# Tuning a minibinder against NADH-quinone oxidoreductase subunit C

The target, subunit C from Neisseriaceae: MTEQELVRRFHQALTDISALAEAIGELHWKRAFFDKAARTLENESLPFEERLELACEQSHVFGGMGSWNDSPPFSAHEHGLSDEFEKTTSTLYEIRSTAMVHLRWKSGK

The starting 81-residue minibinder: NLLTGKQYEMREKFATILAEYFTKYFEKYKDTLSFDEIMKKAIKELFEKHPEVKKYFKDEDEVFKSATEPFKTLYEFMMAN

Predicted structure:
């Protein structure tokens, strides 16, 4: 997989979870995290590694209380979108993991 | 099955630690071992050096299955450079 394909997949994951966030009424998550990170990946005036690093920081939605996995799963369930929530969240996790291990390798060179 | 936010967070942390071990074994064994063999060596060291990983993964096989996609991608980058 190329660096361009990694950016493309990360952007697609962010766009998909942004659409999900809107569909379940989680507009704060859409605007403050997913759309912001997607715009960073679109910013071709930044070098690849800076785009990737900043997008990872801006999409850091996993954690304890108040995280993406706290109340938003309930919102998804209320809208009948629990399966889409699980799939889309897992896809974001996988591509973030791919980006983070790439950045770790680059920083250790 | 949806993981808790803490489980996602800790799994991301372990992935970055695993990347250090994987890079080390890749540099040592890239000409003699397969991706799977290098990955298994890195995971073994993860469990030896960071036994708390057992709180978030059932065993080494679960780590291997979870990490294959990100680390196969990393492996392809490393082989190309």
């Amino acid at each position: 997989m190329t660096e361009q394909e990694l950016v493309r997949r990360f952007h697609q994951a962010l766009t998909d979870i942004s659409a999900l966030a809107e569909a379940i009424g989680e507009l704060h998550w859409k605007r403050a995290f997913f759309d912001k990170a997607a715009r960073t990946l679109e910013n071709e005036s930044l070098p690849f590694e800076e785009r990737l690093e900043l997008a990872c920081e801006q999409s850091h939605v996993f954690g304890g209380m108040g995280s993406w996995n706290d109340s938003p799963p309930f919102s998804a369930h209320e809208h009948g979108l629990s399966d889409e929530f699980e799939k889309t969240t897992s896809t974001l996790y996988e591509i973030r993991s791919t980006a983070m291990v790439h950045l770790r390798w680059k920083s250790g060179k | 099955n949806l993981l808790t936010g803490k489980q996602y967070e800790m799994r991301e942390k372990f992935a970055t630690i695993l990347a250090e071990y994987f890079t080390k074994y890749f540099e040592k064994y890239k000409d003699t071992l397969s991706f799977d063999e290098i990955m298994k060596k890195a995971i073994k060291e993860l469990f030896e050096k960071h036994p708390e990983v057992k709180k978030y993964f059932k065993d080494e096989d679960e780590v291997f299955k979870s990490a294959t996609e990100p680390f196969k991608t990393l492996y392809e980058f490393m082989m190309a450079n």

The site was largely helical. Binder helix 1 ran from the target loop at Phe62 and Gly63 past target Tyr93, Arg96, Met100 and Arg104. Binder helix 4 covered target Ser97, Thr98, Val101 and Trp105 and reached the target's N-terminus.

All structures and binding outcomes here were computed, and none was measured. Each round mutated the template, meaning the best design so far, and was compared with it.

## Helix 4 and the target's loops

Round 1 tried Thr73His+Met78Lys. Binder Thr73 had rested on target Met1 and Thr98, and binder Met78 on target Trp105. The pair hurt predicted binding, and the variant could not be placed reliably. Larger or charged polar groups may have suited these mostly nonpolar neighbors poorly.

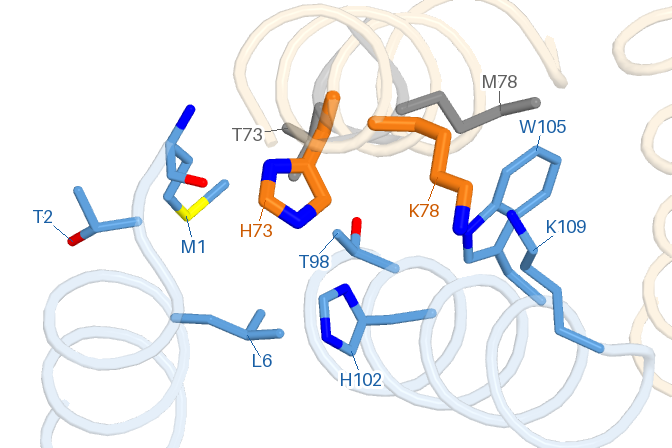
Thr73His+Met78Lys near target Met1, Thr98 and Trp105, with old side chains gray, new ones orange and target residues blue. Each close-up shows one of several predicted models, with close polar atoms joined by dashes; a bond that most other predictions lack is treated as absent in the text.

Round 2 made Gly5Lys+Phe77Met. The glycine had shared a backbone hydrogen bond with target Gly63, while the phenylalanine lay among the target's N-terminal residues, His102 and Trp105. Modelled binding moved downward, leaving the pose uncertain. Crowding at the loop or loss of the aromatic ring could have been responsible.

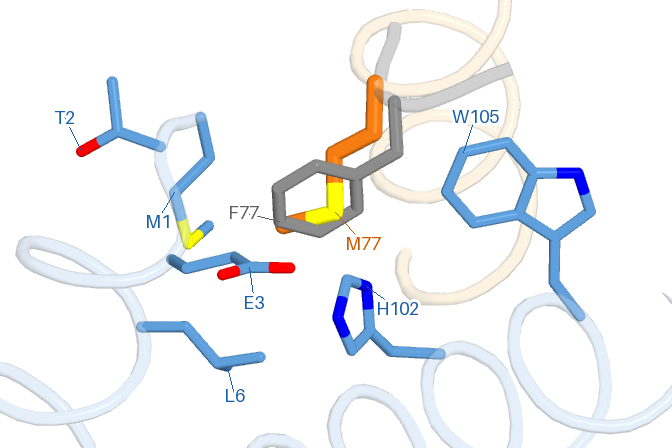
Phe77Met among target Met1, Leu6, His102 and Trp105.

Round 3 combined Asn1Ser+Ala15Pro, at residues that had only grazed target Glu86 and Val101, respectively. Against the template, the variant ranked far lower for predicted binding and had no dependable pose. Proline lacks a backbone hydrogen-bond donor and may have disrupted helix 1, though it was not tested alone.

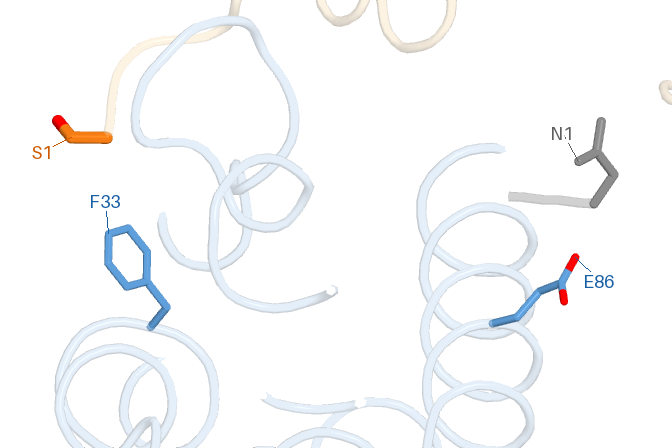
Asn1Ser laid onto the template's pose, near target Phe33 and Glu86.

Round 4 introduced Glu9Gln+Glu69Lys. Binder Glu9 had lain against target Phe62 and Gly63, and binder Glu69 had brushed target Arg9. The complex was predicted to be weaker, and its geometry was unresolved. Repulsion between the lysine and that arginine was one possible cause.

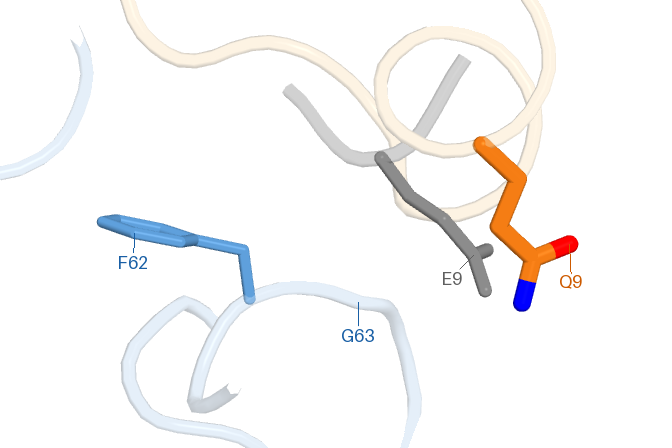
Glu9Gln beside target Phe62 and Gly63.

## Target Val101 and the Phe85 patch

Round 5 tested Phe71Asp, replacing a ring that had leaned on target Val101. The calculation suggested severe harm to binding and gave no trustworthy arrangement. Burying a carboxylate beside valine probably cost it hydration without supplying a partner.

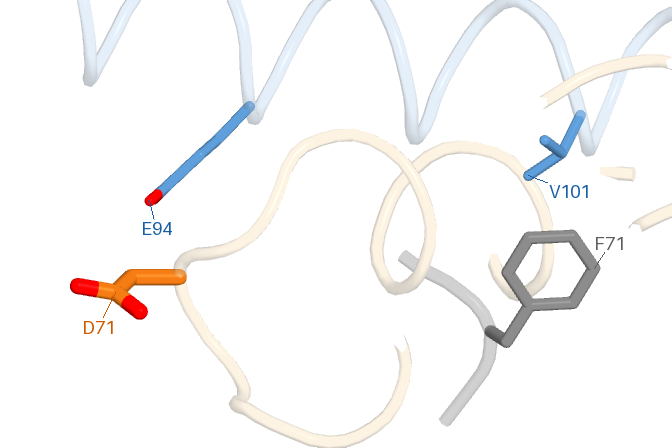
Phe71Asp laid onto the template's pose, near target Glu94 and Val101.

Round 6 paired Leu2Met+Phe71Met. The leucine had touched target Phe85, Glu86 and Thr89, and the phenylalanine target Val101. The variant behaved as a much improved binder in the model and became the template.

Binder Met2 kept target Phe85 and Glu86, including a backbone hydrogen bond to the latter, and binder Met71 stayed on target Val101. Elsewhere, binder Ser66 gained a hydrogen bond to target Tyr93, and binder Glu12 and Pro70 settled against target Arg96 and Val101, respectively. Binder Ala19 left target Arg104. Flexible, nonpolar methionines may have let the helices seat better, but the credit belonged to the pair.

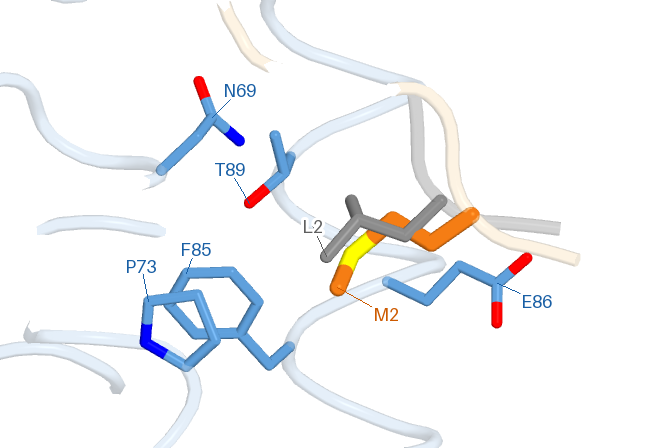
Leu2Met near target Pro73, Phe85, Glu86 and Thr89.

## Around target Tyr93 and Gly63

Round 7 examined Tyr8Met+Thr16Glu. The tyrosine had spanned target Phe62, Thr89, Ser90 and Tyr93, and the threonine had met target Met100. Together the mutations badly hurt predicted binding.

Binder Glu16 added a salt bridge to target Arg104, and binder Leu3 reached target Tyr93. However, binder Met8 missed target Ser90, binder Glu9 left target Phe62, and binder Ser66 lost its hydrogen bond. The new charge pair apparently could not offset the disturbed packing.

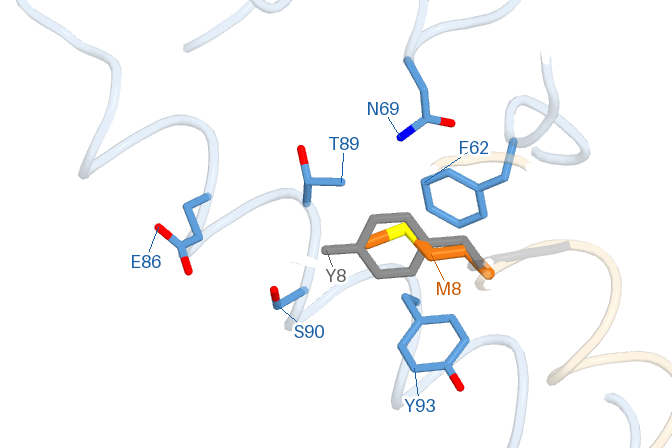
Tyr8Met among target Phe62, Thr89, Ser90 and Tyr93.

Round 8 made Ala15Leu+Ser66Ala. The alanine had skimmed target Ser97 and Val101, while the serine hydrogen-bonded to target Tyr93. Computed binding fell steeply, with no reliable placement. Added bulk, the missing hydroxyl or both might have explained it.

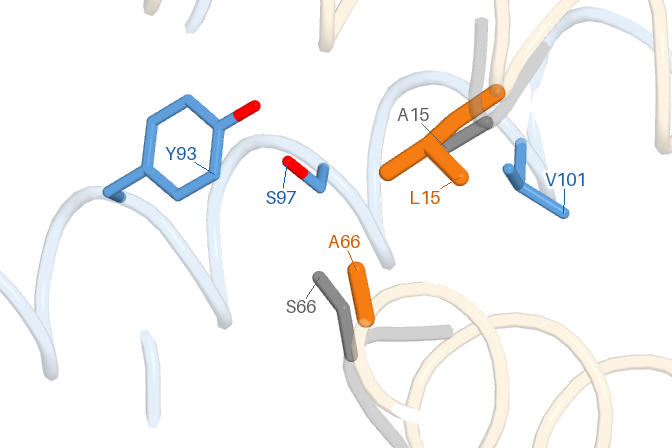
Ala15Leu+Ser66Ala beside target Tyr93, Ser97 and Val101.

Round 9 tried Lys6Ala, where the template's lysine scarcely met target Gly63. The variant ranked lower for predicted binding. Alanine made the same faint contact, so the contacts did not explain the loss.

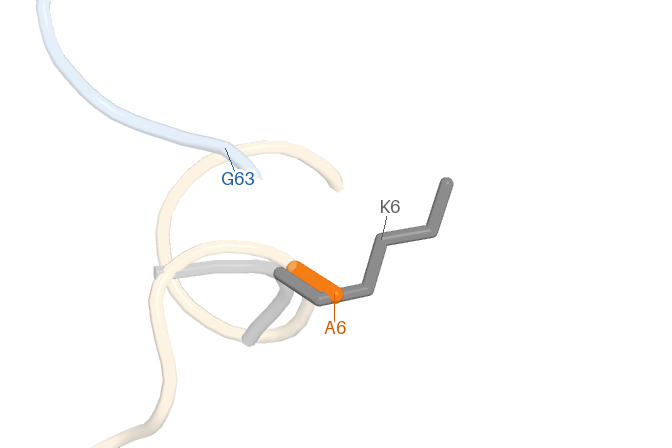
Lys6Ala next to target Gly63.

## Target Glu94 and Arg96

Round 10 introduced Glu69Leu. The glutamate had formed a salt bridge with target Arg9 but also pressed against the like-charged target Glu94. The modelled complex was tighter, and the mutation was carried forward. Leucine remained against target Glu94, while binder Glu20 lost some packing with target Arg104. Relieving repulsion probably outweighed the sacrificed salt bridge, a reason to inspect every charged neighbor.

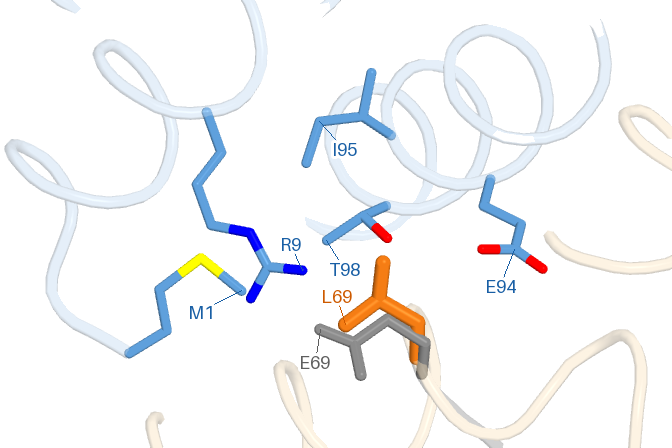
Glu69Leu near target Arg9 and Glu94.

Round 11 combined Glu12Val+Glu76Pro. Binder Glu12 had touched target Phe62, Tyr93 and Met100 and formed a salt bridge with target Arg96. Binder Glu76 had hydrogen-bonded to the backbone of target Met1. The prediction pointed to a large loss of binding and offered no convincing pose. Neither replacement could make those polar bonds, and proline may also have distorted helix 4.

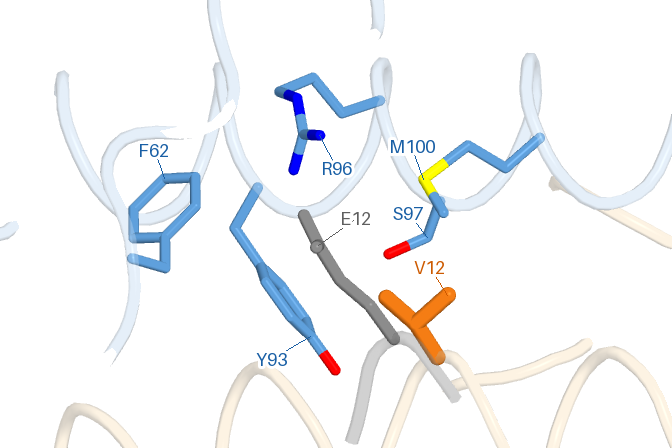
Glu12Val among target Phe62, Tyr93, Arg96 and Met100.

## The binder's N-terminal region and position 69

Round 12 tested Gly5Leu, at the glycine bonded to the backbone of target Gly63. The variant was modelled as a badly compromised binder. Leucine reached target Phe62 and Ser67, but the backbone bonds from binder positions 5 and 6 disappeared. Binder Glu12 and Thr16 also lost packing with target Arg96 and Met100, respectively. Consistent with the earlier lysine variant, a bulky side chain seemed to hold the backbones apart.

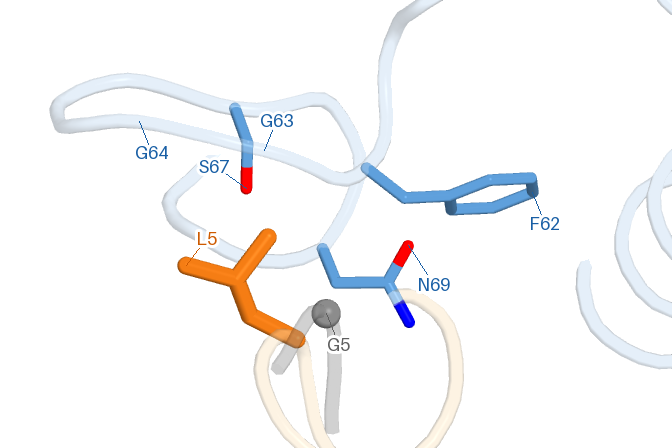
Gly5Leu beside target Phe62, Gly63 and Ser67.

Round 13 restored two starting residues with Met2Leu+Leu69Glu. Binder Met2 had nestled against target Pro73, Phe85 and Glu86, and binder Leu69 against target Glu94. This greatly hurt predicted binding.

Binder Leu2 found no lasting contact, while binder Glu69 regained its bridge to target Arg9 and still abutted target Glu94. Round 10 had already favored leucine at position 69, and the larger change here suggested that methionine at position 2 also contributed.

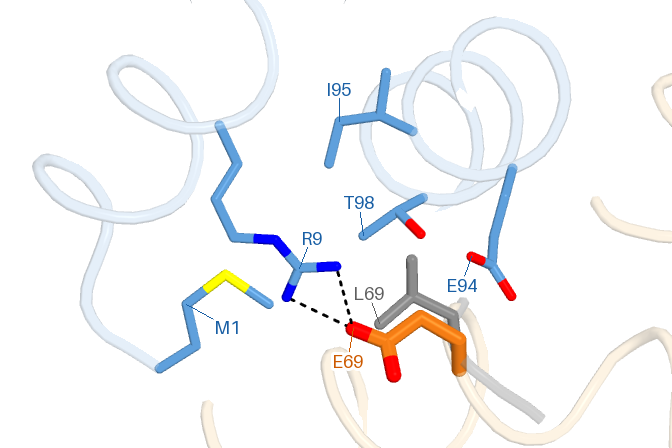
Leu69Glu near target Arg9 and Glu94.

## Along binder helix 1

Round 14 made Thr16Leu+Asn81Ala. The threonine had contacted target Met100, and the terminal asparagine target Trp105. Predicted binding moved upward, and both mutations entered the template. Binder Leu16 stretched across target Met100, Val101 and Arg104, whereas binder Ala81 only brushed target Trp105 and Lys109. Broader nonpolar coverage by leucine was the likelier reason, although neither mutation was isolated.

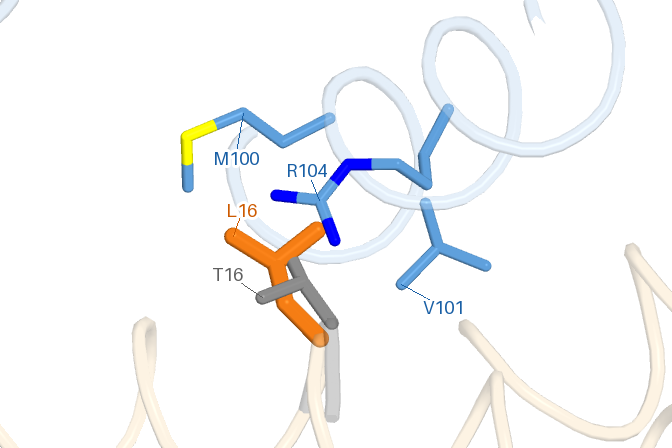
Thr16Leu beside target Met100, Val101 and Arg104.

Round 15 tried Tyr8Ile. The tyrosine had reached target Phe62, Asn69, Thr89, Ser90 and Tyr93. The variant ranked below the template for computed binding. Isoleucine retained only the aromatic partners, and binder Glu12 lost target Phe62. Like methionine, it probably could not match the reach of tyrosine's ring and hydroxyl.

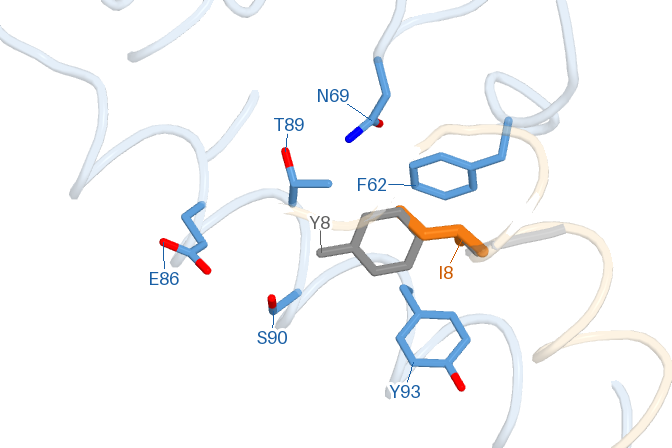
Tyr8Ile among target Phe62, Asn69, Thr89, Ser90 and Tyr93.

Round 16 introduced Ala15Val, where alanine had lightly touched target Ser97 and Val101. The predicted complex was about as tight as before, so the template stayed. Valine added only a glancing contact with target Tyr93, and binder Phe77 lost target Met1. The position seemed to tolerate modest growth without benefiting.

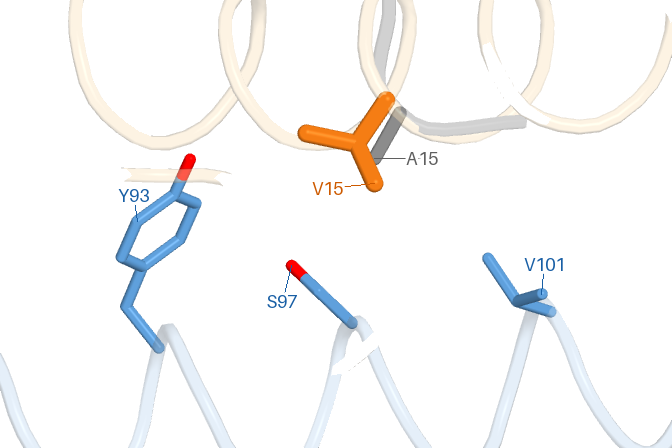
Ala15Val near target Tyr93, Ser97 and Val101.

## The whole interface

The best design came from round 14 and carried Leu2Met+Thr16Leu+Glu69Leu+Phe71Met+Asn81Ala. It ranked far above the start for predicted binding, with a confidently modelled interface.

Its sequence: NMLTGKQYEMREKFALILAEYFTKYFEKYKDTLSFDEIMKKAIKELFEKHPEVKKYFKDEDEVFKSATLPMKTLYEFMMAA

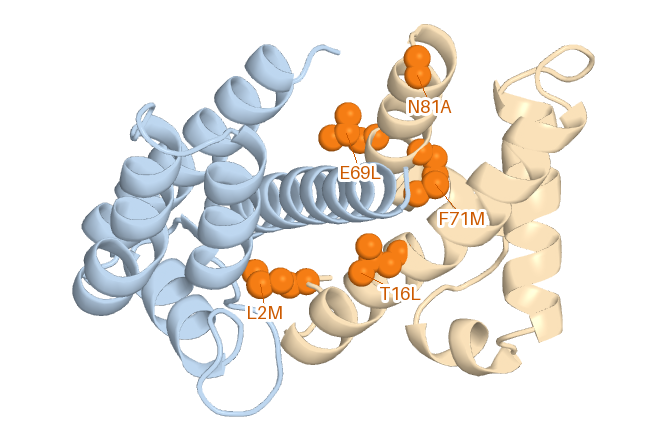
The final complex, with the target pale blue, the binder pale orange and side chains that differ from the start as orange spheres.

Along binder helix 1, the predictions favored glycine at position 5 for close backbone approach, lysine over alanine at 6, and tyrosine at 8 against target Phe62 and Tyr93. They also favored leucine over glutamate at binder position 69, beside target Glu94.

With less certainty, because the mutations came in pairs, they favored flexible methionines at binder positions 2 and 71 and leucine at 16. The best design also kept binder Glu12 paired with target Arg96, binder Ser66 bonded to target Tyr93, and nonpolar binder Phe77 and Met78 over target Trp105.

The predictions argued against bulk at binder position 5 and a negative charge facing target Val101. Variants with new helical prolines, or with lysine at binder position 69 or 78, also fared poorly in the model.